Engineer: The target is a Poribacteria protein containing a type I restriction enzyme R protein N-terminal domain. Its site spans helices and neighbouring loops.

Target sequence, possibly a single domain: MNLYEVLEEVRQWVGDRKATSPYTKEGCRVSMADLQSKPVNRVVLDVDRAFPTDRAKTNQCDLILFHINDAQNDLVVVPMELKGDPDASKIIRQLQEGARIVDNCTPDHITINLVPVLVHGPGMHKYQRNRLRTARIRFRGEKFPINTTTCSHQGNLAQALKKSTKR

Starting minibinder, 88 residues: MKLNVKMTGNNMDEEAKFMKTIFAVFREEKAKGAKIGKKELMEKSVKEFLKGKSLSPEIKGNKVTLIFKDDKGKIVKFKAKTTMEIIQ

Folding the sequences together gives this model.
């Protein structure tokens, strides 16, 4: 199956629930600058808009980026939580729910490189950082680490994606 | 031939399942060399999505509205419209 066809199907499903710049939640911004994809090859889901009746539930992540990495020609999908003062247990649940959404909205036979990301405020407590470092997000029978970056600087997402050399 | 699907509704998970069904049916028919119109595509997709259920929604050409209760008793409602464009 063609990866660009999959991305187009996702774009149509996302529809009016797409996120647009600036990508900010609670004063924490994520930047799409310097990503290894052309802008036309990106779709960003605003998860709060997608599930408005469930907004009181705290298990949802904030954003999901679907994009094709130009250099490796693979579909890289990035569930994201933006949280100034994160709690590791809640972040793990939110990113796990993001992975479930990705599984539900993409074809089973397509290979997806899942890169869960926490964008956090300065001064994240050391034991929260250590808990996140050892956490794994399950997706289609595989386990993926959580990458982290800091809020509100240009290229912060691209920086987090460079750390994810899942081999 | 490009398939466009527009959906609106209150349950993105069920909408995702329906979207995947429509695109899977479209790809299967295309792989067989069949020319499938937007009305027939909608009819086949609704039949596949509701497989094993007694629901008989009213399909209006390339449009459908689906209303049903999920396993928790919550009302699921969404609308879908298909269009096809010739790539120029």
């Amino acid at each position: 199956m063609n990866l660009y066809e999959v991305l187009e199907e996702v774009r149509q499903w996302v529809g009016d629930r797409k996120a647009t710049s600036p990508y900010t939640k609670e004063g924490c911004r994520v930047s799409m600058a310097d990503l290894q994809s052309k802008p036309v090859n990106r779709v960003v889901l605003d998860v709060d808009r997608a599930f408005p009746t469930d907004r009181a539930k705290t298990n949802q992540c904030d954003l999901i980026l679907f994009h094709i990495n130009d250099a490796q020609n693979d579909l890289v999908v990035v569930p994201m939580e933006l949280k100034g003062d994160p709690d590791a247990s809640k972040i793990i649940r939110q990113l796990q729910e993001g992975a479930r959404i990705v599984d539900n909205c993409t074809p089973d036979h397509i290979t997806i490189n899942l890169v869960p990301v926490l964008v956090h405020g300065p001064g994240m407590h050391k034991y929260q950082r250590n808990r996140l470092r050892t956490a794994r997000i399950r997706f289609r029978g595989e386990k993926f680490p959580i990458n982290t970056t800091t809020c509100s600087h240009q290229g912060n997402l691209a920086q987090a994606l460079k750390k994810s050399t899942k081999r | 031939m490009k398939l466009n699907v527009k959906m609106t509704g209150n349950n993105m998970d069920e909408e995702a399942k329906f979207m995947k069904t429509i695109f899977a049916v479209f790809r299967e028919e295309k792989a067989k060399g069949a020319k499938i119109g937007k009305k027939e595509l909608m009819e086949k997709s609704v039949k596949e999505f509701l497989k094993g259920k007694s629901l008989s929604p009213e399909i209006k050409g390339n449009k459908v509205t689906l209303i049903f209760k999920d396993d928790k008793g919550k009302i699921v409602k969404f609308k879908a419209k298909t269009t096809m464009e010739i790539i120029q």

How do they meet?

Analyst: The binder's first strand hydrogen-bonds to target Gln12. The following loop and first helix cover target Trp13, Asn104 and Cys105, with salt bridges around them. All structures and changes in binding here are computed, not measured. Each variant is compared with the incumbent, the best design so far.

Engineer: What does Ala16 to Pro do, in the binder's first helix?

Analyst: It is expected to enhance affinity and becomes the incumbent. Like alanine, proline rests against target Trp13, Asn104 and Cys105. Binder Glu15 now engages target Trp13, and binder Lys17 gains a backbone hydrogen bond with target Asn104, although contacts with target Glu8 and Phe51 are lost. Proline restricts the backbone, which may settle the start of this helix.

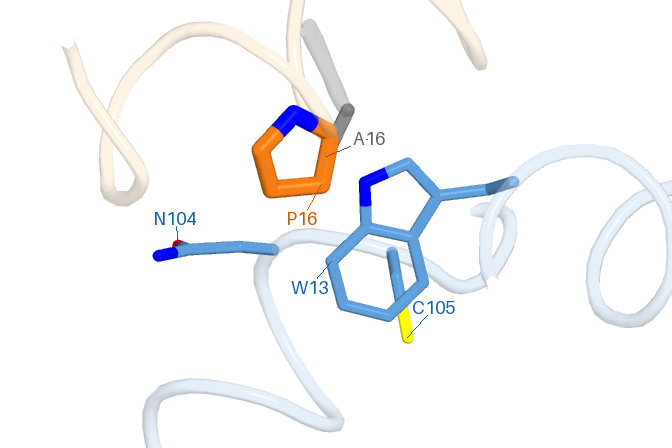
Ala16 to Pro, with the old side chain gray, the new one orange, and target Trp13, Asn104 and Cys105 blue. These views use one predicted model apiece and draw its polar contacts as dashes; the text counts only contacts that most of the models share.

Engineer: And Asn10 to Glu, in the binder's loop?

Analyst: The predicted effect is negative. Neither residue touches the target steadily, but binder Asp13 loses its backbone hydrogen bond to target Asn104, suggesting an indirect effect on loop shape.

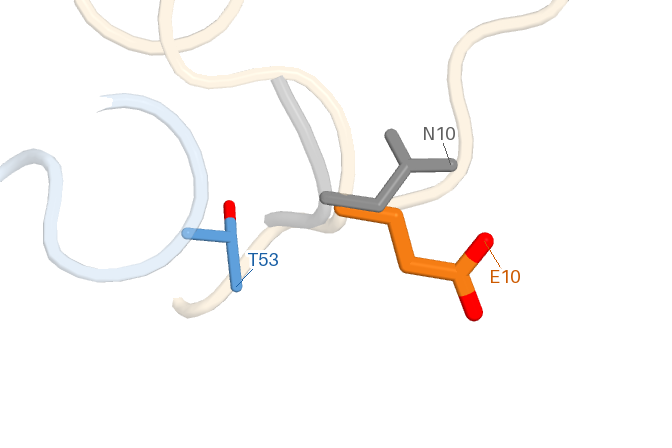
Asn10 to Glu, shown with target Thr53.

Engineer: What about Pro16 to Arg, in the helix?

Analyst: The calculation strongly disfavors it. Proline's fit against target Trp13, Asn104 and Cys105 gives way to a complex that cannot be modelled reliably. A long, charged side chain probably suits this compact, partly nonpolar spot poorly.

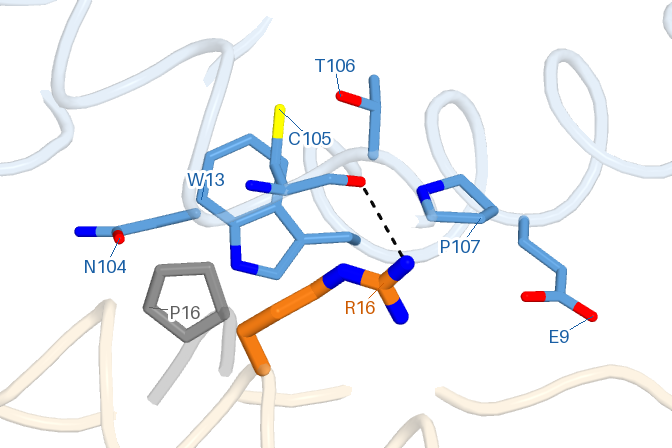
Pro16 to Arg, with target residues including Trp13, Asn104 and Cys105.

Engineer: Further along that helix, how does Phe23 to His fare?

Analyst: It is expected to reduce affinity greatly. Phenylalanine lies against target Glu9 and Gln12; histidine keeps the former contact and hydrogen-bonds to the latter. Hydrogen bonds to target Trp13 and Asn104 disappear elsewhere. The new polar contact apparently cannot replace the larger, nonpolar ring.

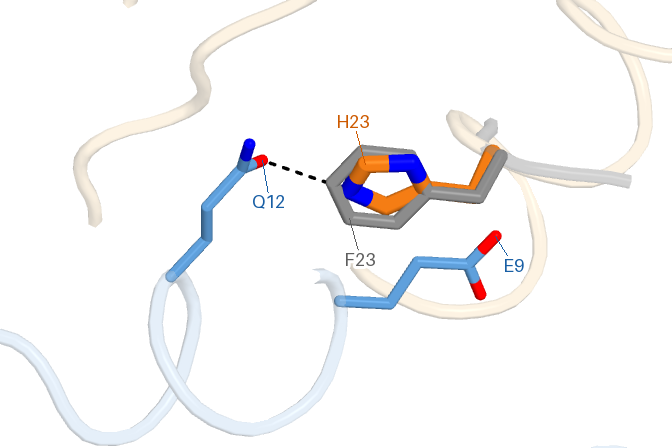
Phe23 to His beside target Glu9 and Gln12.

Engineer: Back in the loop, what happens with Asn10 to Gln?

Analyst: The predicted effect is strongly negative. Glutamine reaches target Thr53, where asparagine has no steady partner, but the binder shifts and its Asn4 and Val5 lose their hydrogen bonds to target Gln12. The added contact seems to come at the strand's expense.

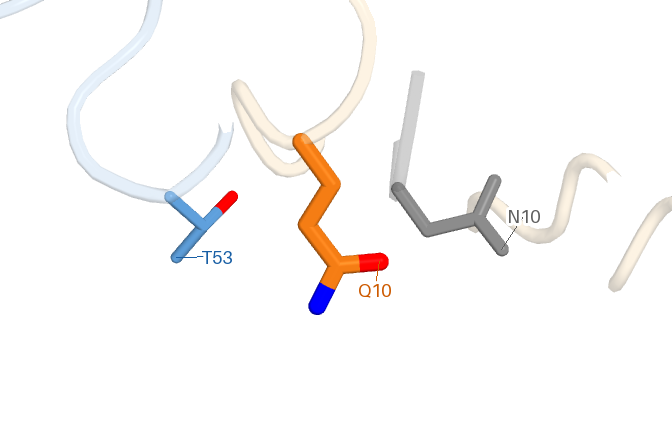
Asn10 to Gln beside target Thr53.

Engineer: How about Leu3 to Val, in the binder's first strand?

Analyst: It is heavily disfavored by the calculation. The backbone hydrogen bond to target Gln12 survives, but binder Val5 loses its own, and binder Lys17 loses its bond to target Asn104. Leucine's side chain may help position the strand within the binder.

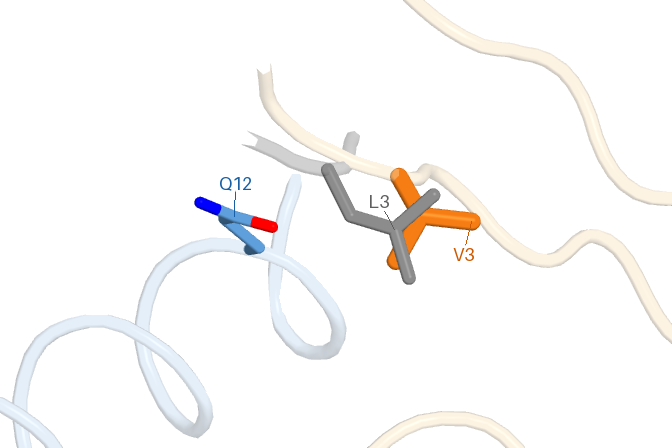
Leu3 to Val near target Gln12, with the old binder laid onto the new pose.

Engineer: What does Asp13 to Glu do, in the binder's loop?

Analyst: A large reduction in affinity is expected. Glutamate keeps the salt bridge to target Arg100 and no longer sits near the like charge of target Glu97, yet the backbone hydrogen bond to target Asn104 goes. Binder Glu15 also leaves target Trp13. The extra length probably misaligns the loop and helix.

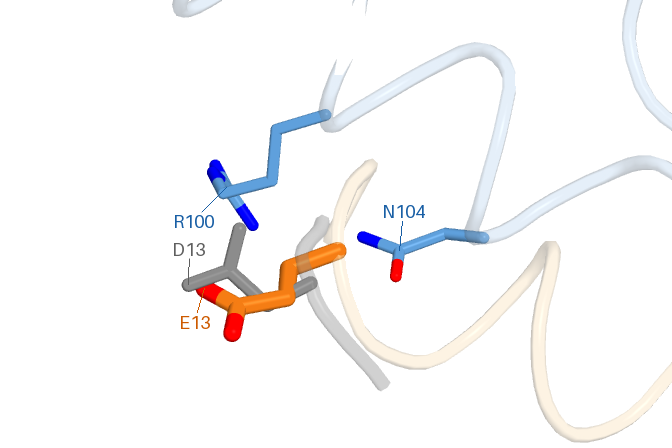
Asp13 to Glu with target Arg100 and Asn104.

Engineer: And Val5 to Leu, in the first strand?

Analyst: The predicted effect is about neutral, so the incumbent stays. Either residue bonds to target Gln12 through its backbone, which may explain the tolerance. Some contacts with target Gln12 and Asn104 lapse elsewhere without evident cost.

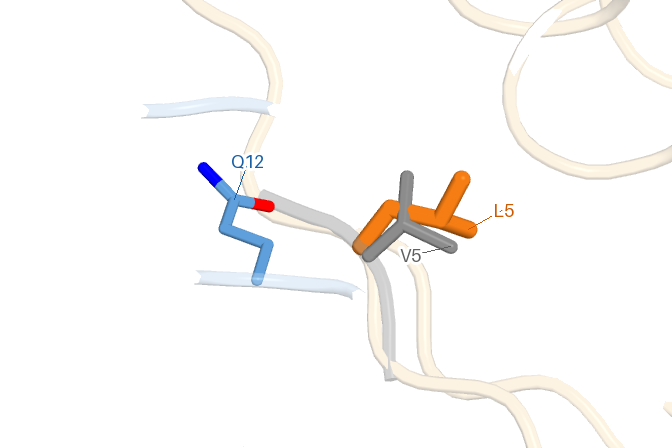
Val5 to Leu beside target Gln12.

Engineer: What follows from Lys20 to Ser, in the first helix?

Analyst: This is expected to reduce affinity sharply. Lysine hydrogen-bonds to the backbone of target Asp103 and Thr106, lies along target Asn104 through Thr106, and pairs with target Asp108, despite the target's positive Arg140 nearby. Serine holds no steady contact, presumably because it lacks both reach and charge.

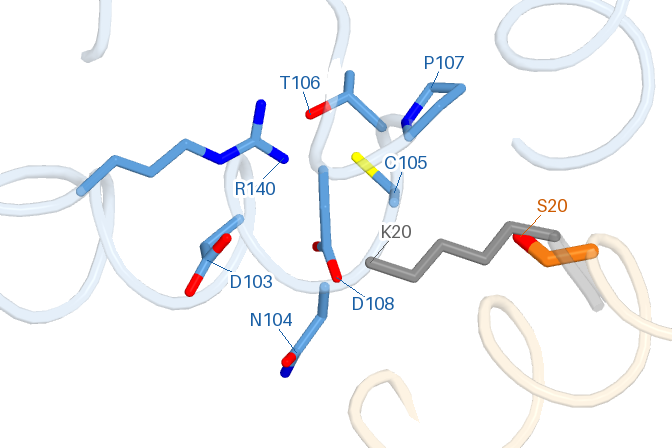
Lys20 to Ser with target Asp103 through Asp108 and Arg140.

Engineer: How does Leu3 to Tyr do in the strand?

Analyst: The calculation strongly disfavors it. Tyrosine touches target Gly15 and Asp16 and hydrogen-bonds to the latter's backbone. However, the binder moves, and its positions 3 and 5 lose their backbone bonds to target Gln12. The larger ring may draw the strand out of place.

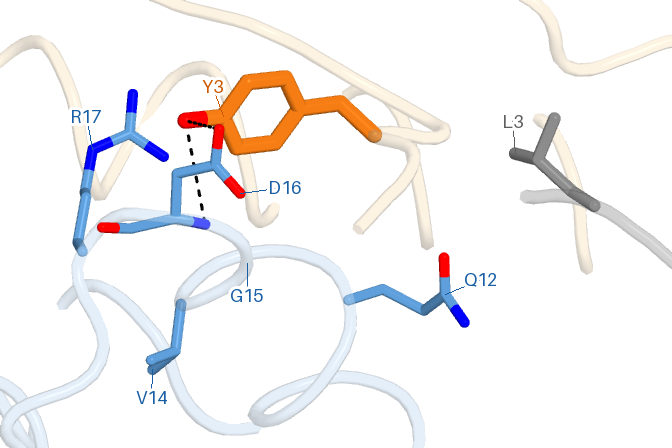
Leu3 to Tyr near target Gln12, Gly15 and Asp16, with the old binder laid onto the new pose.

Engineer: What about Pro16 to Met, in the helix?

Analyst: Its predicted effect is strongly negative. Methionine keeps proline's partners and adds target Ile101, but binder Glu15 leaves target Trp13 and binder Asp13 loses its backbone bond to target Asn104. A bulkier, flexible residue seems to unsettle its neighbours even when it is nonpolar.

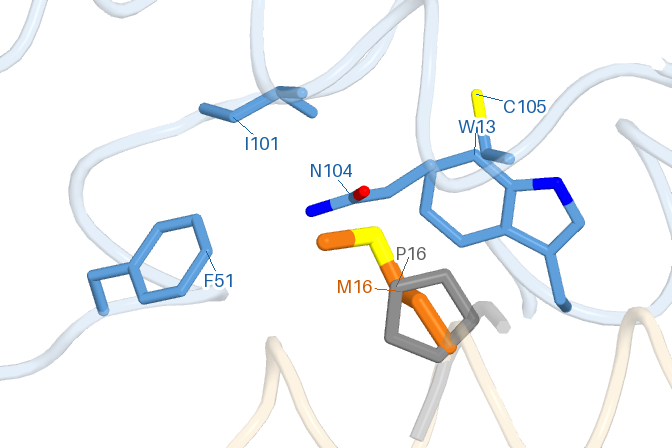
Pro16 to Met among target Trp13, Phe51, Ile101, Asn104 and Cys105.

Engineer: And the strand mutation Leu3 to Ser?

Analyst: It is heavily disfavored. Leucine's backbone bonds to target Gln12, whereas the serine variant has no dependable placement. With valine and tyrosine also disfavored, leucine's particular size and shape plausibly support the binder's own fold.

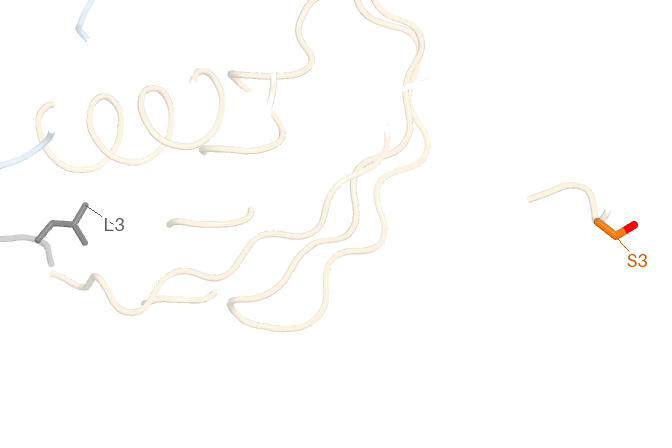
Leu3 to Ser, with the variant laid onto the earlier pose and no target residue close enough to draw.

Engineer: What does Glu15 to Arg do, early in the binder's helix?

Analyst: It is expected to reduce affinity substantially. Glutamate touches and hydrogen-bonds to target Trp13 and forms a salt bridge with target Arg17. With arginine, the binding arrangement becomes uncertain. Repulsion from target Arg17 is a likely cause.

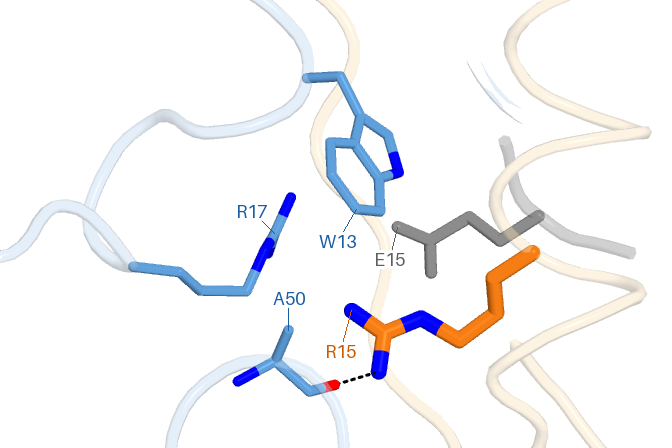
Glu15 to Arg with target Trp13, Arg17 and Ala50.

Engineer: Next door, how does Pro16 to Asp fare?

Analyst: The predicted effect is very negative. No convincing complex emerges, so new contacts cannot be assigned. Proline's place against target Trp13, Asn104 and Cys105 would probably strip water from a carboxylate without offering an opposite charge.

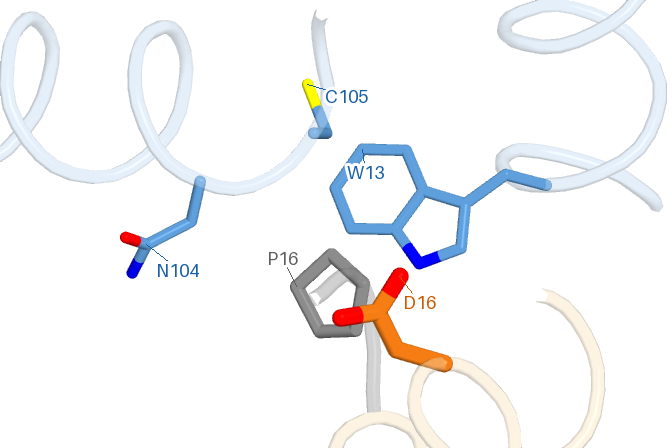
Pro16 to Asp with target Trp13, Asn104 and Cys105.

Engineer: And Arg27 to Thr, further down the helix?

Analyst: The calculation disfavors it by a wide margin. Arginine leans on target Met1 and forms a salt bridge with target Glu9; the threonine variant cannot be placed with confidence. A short, neutral side chain presumably cannot secure this end of the interface.

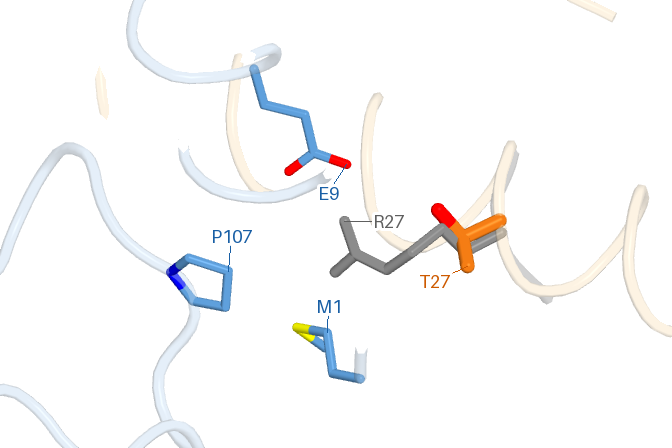
Arg27 to Thr near target Met1, Glu9 and Pro107, with the variant laid onto the earlier pose.

Engineer: What about Met19 to His, in the same helix?

Analyst: It is favored by the calculation and joins Pro16 in the incumbent. Methionine contacts target Gln12 and Trp13, while histidine contacts target Glu9 and Trp13. Binder Phe23 also releases target Gln12. A polar aromatic ring may suit a position between an indole and a carboxylate, although no new hydrogen bond appears.

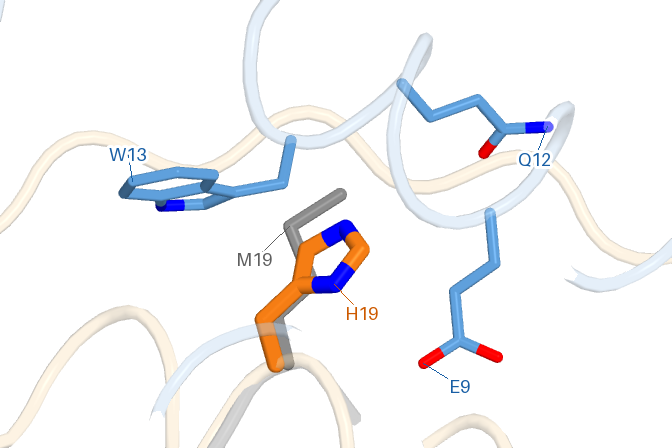
Met19 to His with target Glu9, Gln12 and Trp13.

Engineer: How does Pro57 to Ala do, in the binder's second strand?

Analyst: The predicted effect is positive, and the mutation is carried forward. Neither residue has a steady target partner, so contacts do not explain it. Alanine restores a backbone NH and might form a more regular strand.

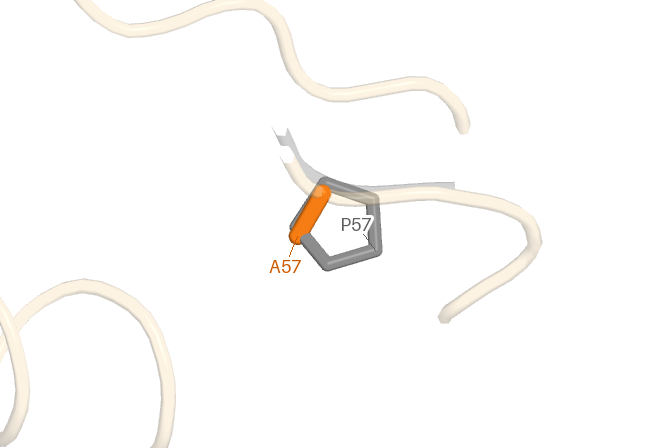
Pro57 to Ala, with no target residue close enough to draw.

Engineer: On this incumbent, what does Lys20 to Ser do in the helix?

Analyst: Again, it is expected to reduce affinity greatly. Serine only grazes target Asn104 through Pro107, losing lysine's hydrogen bonds to the target backbone and its salt bridge with target Asp108. Binder His19 also trades target Glu9 for Gln12. Length and charge still appear to matter here.

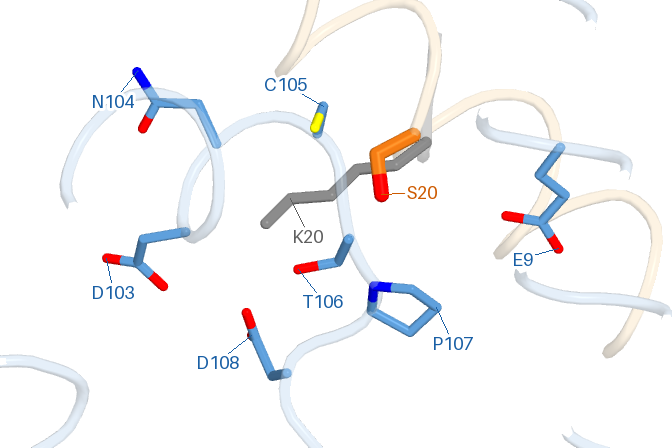
Lys20 to Ser with target Glu9 and Asp103 through Asp108.

Engineer: Which design is best overall?

Analyst: The one combining Ala16 to Pro, Met19 to His and Pro57 to Ala. The calculation strongly favors it over the start, and its interface is predicted with confidence.

Final sequence: MKLNVKMTGNNMDEEPKFHKTIFAVFREEKAKGAKIGKKELMEKSVKEFLKGKSLSAEIKGNKVTLIFKDDKGKIVKFKAKTTMEIIQ

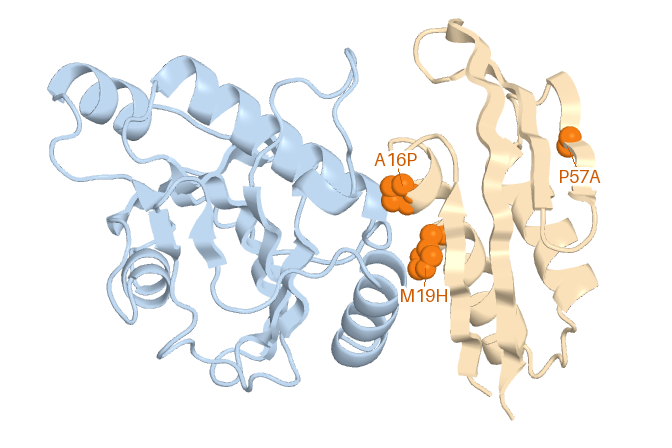
The whole final complex, with the target pale blue, the binder pale orange, and side chains that differ from the start as orange spheres.

Engineer: What does this target want from a binder?

Analyst: The predictions favor a helix laid across target Trp13, with compact, rigid proline at binder position 16, histidine at 19 and phenylalanine at 23. Around these they favor complementary charges of suitable length: binder Asp13 for target Arg100, binder Glu15 for target Arg17, binder Lys20 for target Asp108 and the nearby backbone, and binder Arg27 for target Glu9.

They also favor a first strand hydrogen-bonded to target Gln12, with leucine at binder position 3 and valine or leucine at 5. Away from direct contact, asparagine is preferred at 10 and alanine at 57.

The calculations argue against bulky or charged residues at 16, reversing the charge at 15, lengthening 13, and short, neutral residues at 20 or 27. They also disfavor new peripheral contacts that come with displacing the strand from target Gln12.